The target is the type IV pilus assembly protein PilZ from Archangiaceae.

Target sequence: MTGPERRRHRRFRVRLSVQFLRGEVEVAGEIFNISCSGCLLVTPVALKPGEQVAVHLPSLGSQLMSFRVVRVRPVGPWFAVATAFEPNLPSEAALEELATREPASDDEPEHLF

Starting nanobody, numbered sequentially along its chain: QLQLVESGGGLVQAGGSLRLSCTASGFPAIMGWFRQGPGKEREFVASILFGAGLAYYADSVKGRFTISRDNAKNTLYLQMNSLKSEDTAVYYCAASTYGSDESGTNEDGYDYWGKGTRVTVSS

Every structure and binding effect described here is predicted by computation, not measured.

## Candidate 1: F27H and S47Y

With F27H and S47Y, the nanobody ranks far worse than the starting design, which remains the current lead. Binder F27 originally rests against target S105 and D107, while binder S47 fits against target P77 and W78 and hydrogen-bonds to the latter. The variant has no reliable modelled placement, and the two changes cannot be judged separately here.

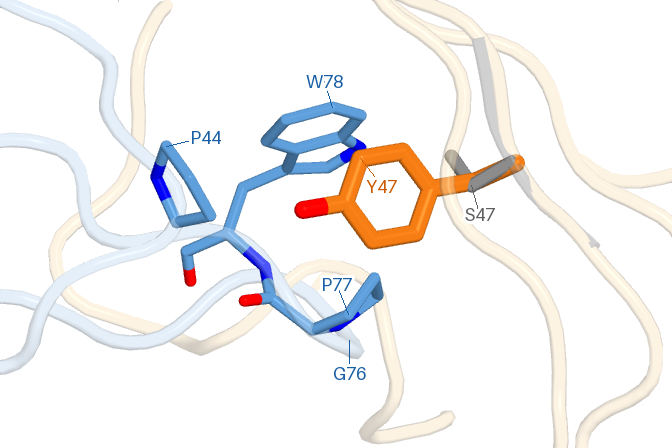
S47Y overlaid on the earlier pose, with the old side chain gray, the new one orange, and target P44, G76, P77 and W78 blue. These views use one predicted model apiece and draw its polar contacts as dashes; the text counts only contacts that most of the models share.

## Candidate 2: I30A and Y110L

The predicted effect of I30A with Y110L is strongly negative. In the current lead, binder I30 meets target F32 and V75, and binder Y110 covers target V75 and G76. Both replacements are smaller and may leave this nonpolar patch poorly covered, though no dependable complex emerges to confirm it.

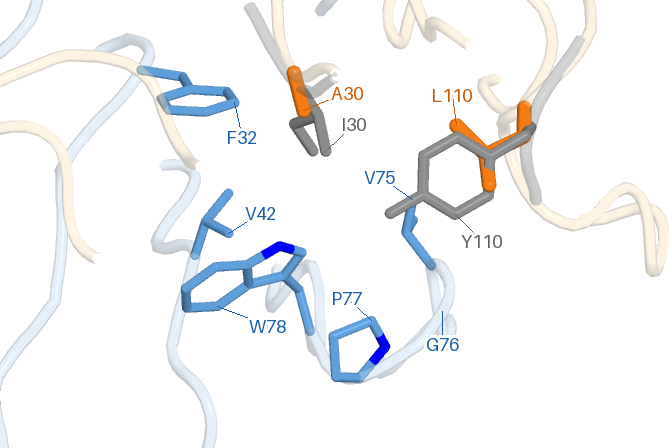
I30A and Y110L overlaid on the earlier pose, near target F32, V75 and G76.

## Candidate 3: P28T and A29G

Pairing P28T with A29G ranks better, and both changes pass into the current lead. Binder P28 has no consistent partner, whereas threonine grazes target S105 and E108. Binder A29 sits against target F32, whereas glycine only brushes F32 and R15. These faint contacts hardly explain the gain; a more flexible loop may contribute.

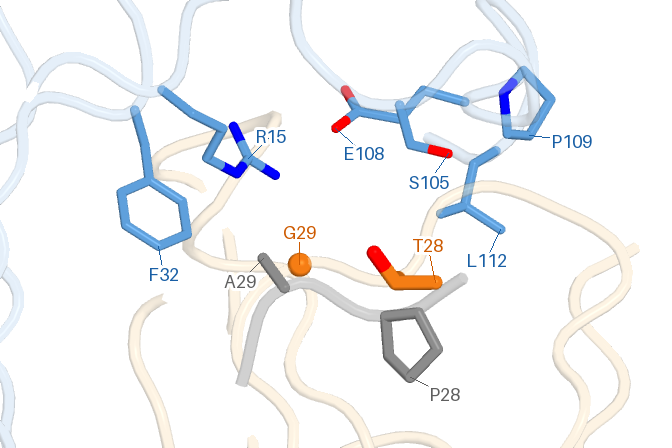
P28T and A29G beside target R15, F32, S105 and E108.

## Candidate 4: S47Y

Made alone, S47Y ranks far worse than the current lead, with no convincing bound arrangement. Binder S47 tucks against target P77 and hydrogen-bonds to target W78. Tyrosine also has a hydroxyl, but carries it beyond a bulky ring that probably cannot fit. This change could by itself account for candidate 1.

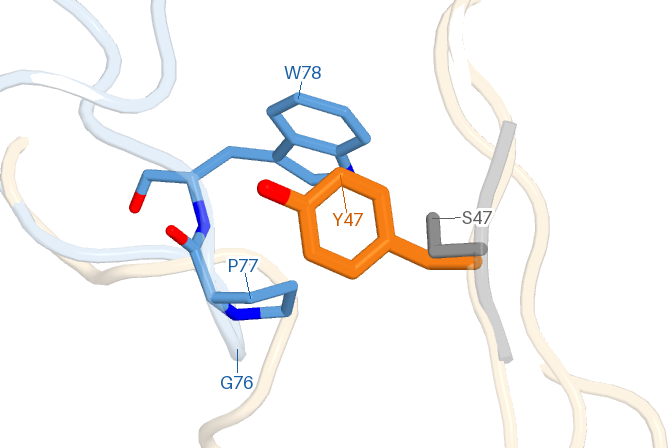
S47Y superimposed on the earlier pose, beside target G76, P77 and W78.

## Candidate 5: Y98R

Y98R has a large negative predicted effect. Binder Y98 lies against target V75 and A80, and with arginine the nanobody cannot be placed reliably. These small hydrophobic partners plausibly suit a flat ring better than a flexible side chain whose charge they cannot offset.

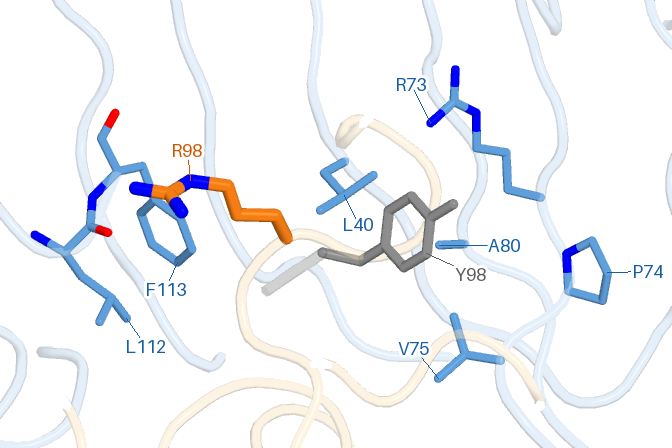
Y98R overlaid on the earlier pose, near target R73, V75 and A80.

## Candidate 6: G109R

The candidate carrying G109R ranks far worse. Binder G109 only skims target P74 and V75, and the variant yields no trustworthy complex. Arginine may be too large here, or the binder loop may need a backbone shape that glycine adopts more easily.

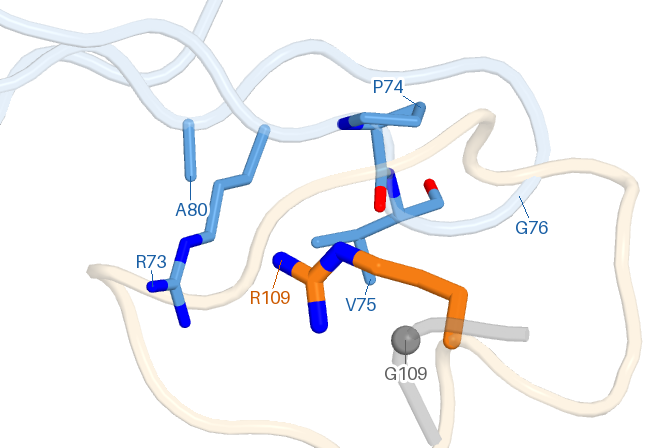
G109R set on the earlier pose, with target R73, P74 and V75.

## Candidate 7: S47M and S103W

For S47M with S103W, the predicted effect is strongly negative. Methionine lacks the hydroxyl that binder S47 offers target W78, while tryptophan adds bulk where binder S103 lightly meets target R73. Crowding is plausible at either site, but the placement is uncertain and neither change is isolated.

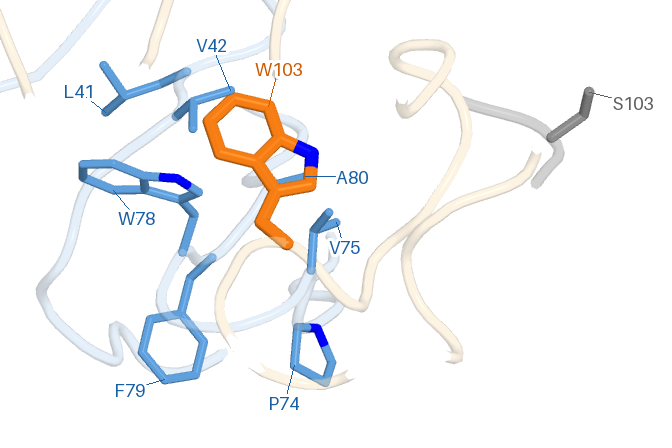
S103W overlaid on the earlier pose, with target P74, V75, W78 and F79.

## Candidate 8: Y98T

Y98T ranks far worse and leaves the bound position unresolved. Threonine keeps a hydroxyl but is probably too short to reach target V75 and A80 as binder Y98 does. Together with Y98R, this suggests that the ring's size and nonpolar face matter in the current lead.

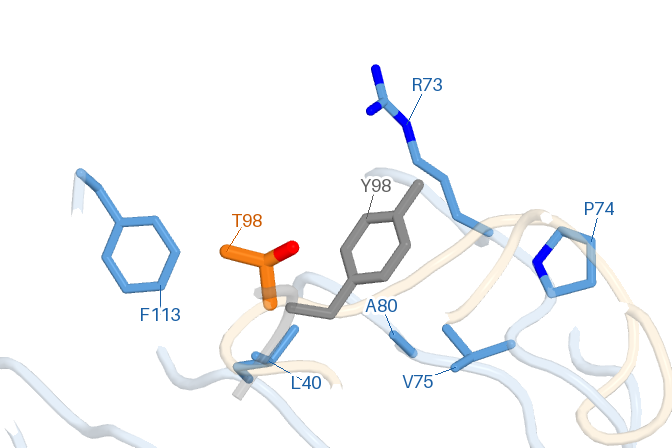
Y98T superimposed on the earlier pose, near target L40, V75 and A80.

## Candidate 9: I30F and D108N

Combining I30F and D108N has a large negative predicted effect, and no credible complex results. Binder I30 nestles among target F32, V42 and V75, where a phenyl ring may not fit. Binder D108 only grazes target P74, V75 and G76, although the loss of its charge could also contribute.

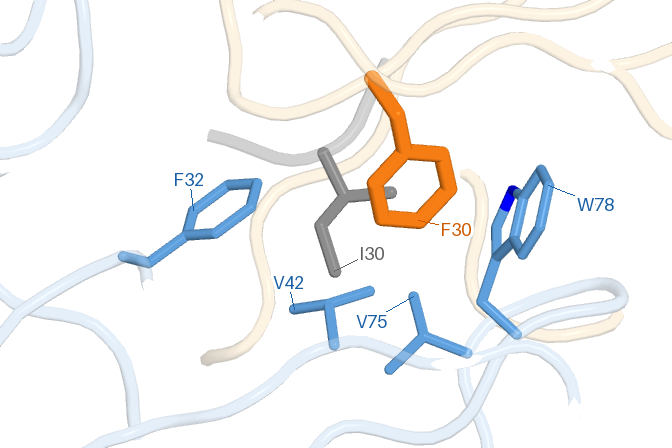
I30F among target F32, V42, V75 and W78.

## Candidate 10: G99L and D108I

The predicted effect of G99L with D108I is positive, making this the current lead. The nanobody shifts, and binder I108 settles against target V75, which aspartate only brushed. Binder G99 lightly touches target N33 and L40, while L99 has no consistent partner. The hydrophobic match with V75 is a plausible explanation, but the gain belongs to the pair.

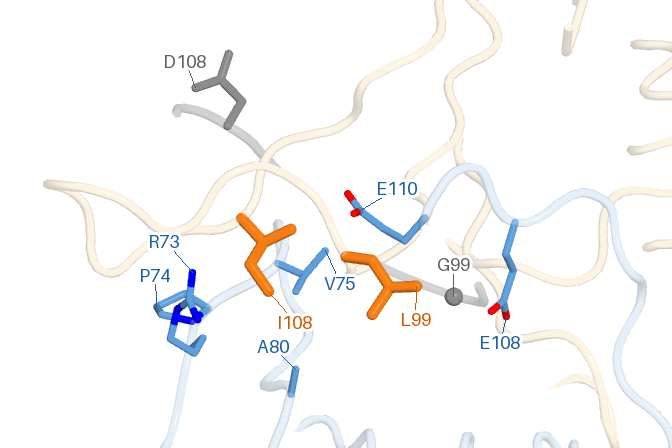
G99L and D108I near target P74, V75 and A80, with the old binder overlaid on the new pose.

## Candidate 11: L54I

L54I ranks far worse. Both side chains contact target A28 and W78, so the local partners do not explain the drop. The nanobody moves, however, and binder L99 replaces binder Y98 against target F32. Branching closer to the backbone may disturb how the whole interface sits.

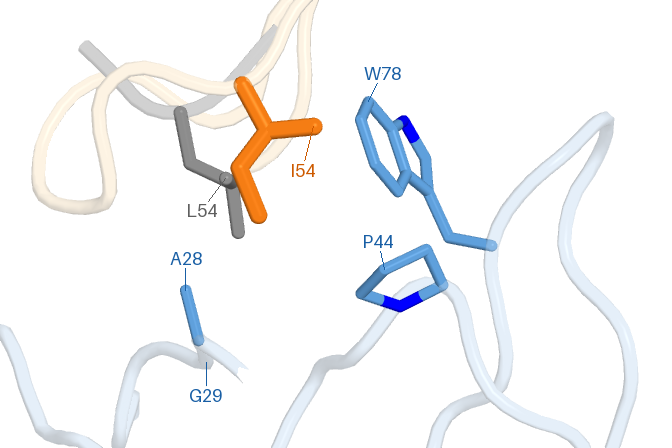
L54I beside target A28, G29, P44 and W78.

## Candidate 12: L99F and I108D

With L99F and I108D, the design ranks worse. Binder F99 gains a contact with target R13 that leucine lacks, but the restored D108 merely skims target V75 and its neighbours, giving up isoleucine's packing. The pose also shifts, and binder T28 loses the backbone hydrogen bond it makes to target R15 in the current lead. Either change could be responsible.

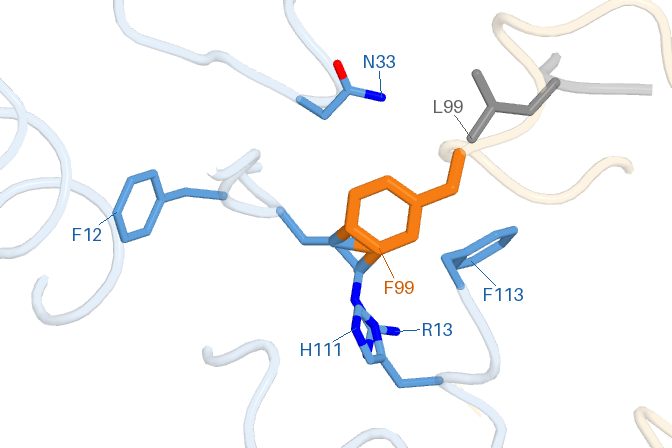
L99F near target F12, R13 and N33, with the old binder superimposed on the new pose.

## Candidate 13: G51K

The predicted effect of G51K is strongly negative. Lysine keeps glycine's backbone hydrogen bond to target E30, and adds packing against target R15 and a salt bridge to target E102. As the nanobody shifts, its F27 and L99 gain contacts too, but its T28 loses the bond to R15 and its Y98 leaves target F32. Those losses, or backbone strain from replacing glycine, may outweigh the additions.

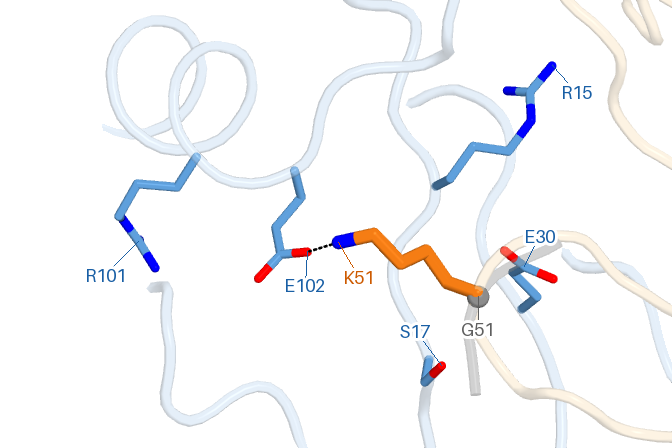
G51K with target R15, S17, E30 and E102.

## Candidate 14: L54Y and A55S

Together, L54Y and A55S rank far worse and give no reliable placement. Binder L54 lies against target A28 and W78, and binder A55 just reaches W78. As with L54I, leucine's shape may be hard to replace, though the polar serine could share the blame.

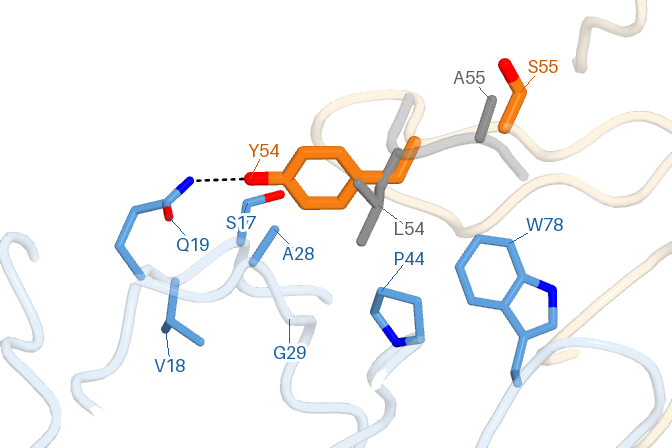
L54Y and A55S near target A28, G29, P44 and W78.

## Candidate 15: E107W and Y110M

E107W with Y110M has a negative predicted effect. In a shifted pose, binder position 107 trades a glancing contact with target P74 for one with target R73. Binder Y110 rests on target V75, whereas methionine only brushes target G76. The tryptophan apparently offers little to offset that lost packing.

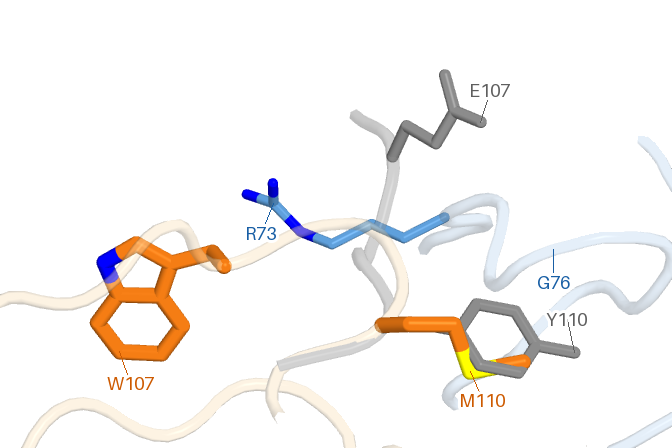
E107W and Y110M beside target R73 and G76, with the old binder overlaid on the new pose.

## Candidate 16: F50W

F50W ranks better and is carried forward. Both rings lie against target R15, and tryptophan's larger, electron-rich face may better suit arginine's positive charge. The nanobody also moves: its position 50 loses a backbone hydrogen bond to target E30, its D101 gains one to target R71, and its Y98 leaves target F32. The benefit therefore need not be purely local.

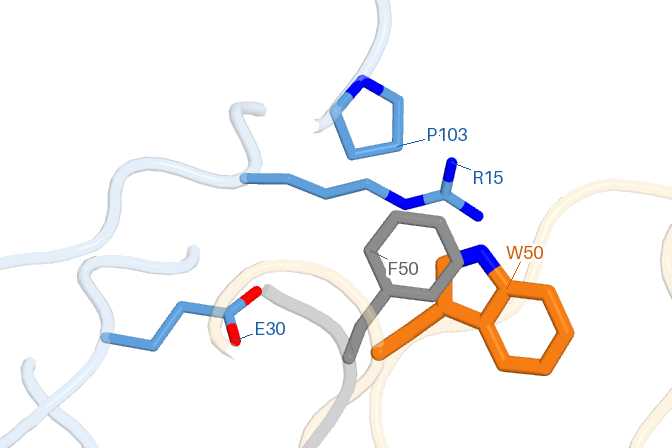
F50W with target R15, E30 and P103.

## What the predictions favor

The best design overall carries P28T, A29G, F50W, G99L and D108I: QLQLVESGGGLVQAGGSLRLSCTASGFTGIMGWFRQGPGKEREFVASILWGAGLAYYADSVKGRFTISRDNAKNTLYLQMNSLKSEDTAVYYCAASTYLSDESGTNEIGYDYWGKGTRVTVSS

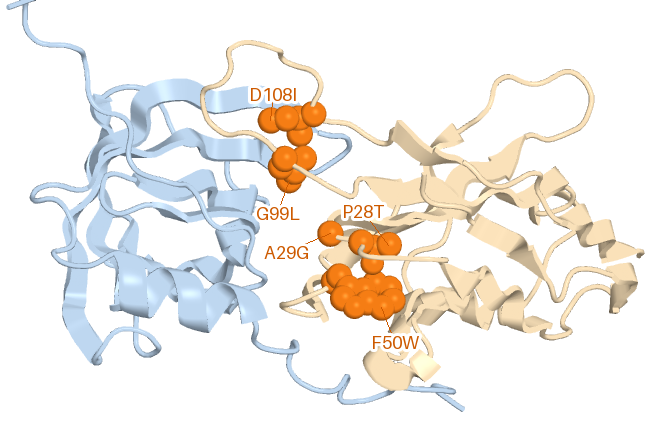
The final complex, with the target pale blue, the binder pale orange, and side chains that differ from the start as orange spheres.

This design ranks far better than the start, and its interface is predicted with moderate confidence.

The predictions favor fitted hydrophobic side chains over target F32, L40, V75 and A80, supplied here by binder I30, L99 and I108. Around target P77 and W78, they favor a small hydrogen-bonding serine at binder position 47 and leucine at 54, alongside binder F44, L49 and Y56. Target R15 suits a broad aromatic ring at binder position 50.

Polar contacts complete the modelled interface. Binder T28 makes a backbone hydrogen bond to target R15, as binder G51 and A52 do to target E30. Binder R69 and D101 form salt bridges with target D106 and R11, respectively.

On the binder, the predictions argue against bulk at 47, isoleucine at 54, and long basic side chains in place of G51 or G109. They also favor keeping Y98, although it is tested only before the pose shifts, and keeping I30 and Y110, on the weaker evidence of paired changes.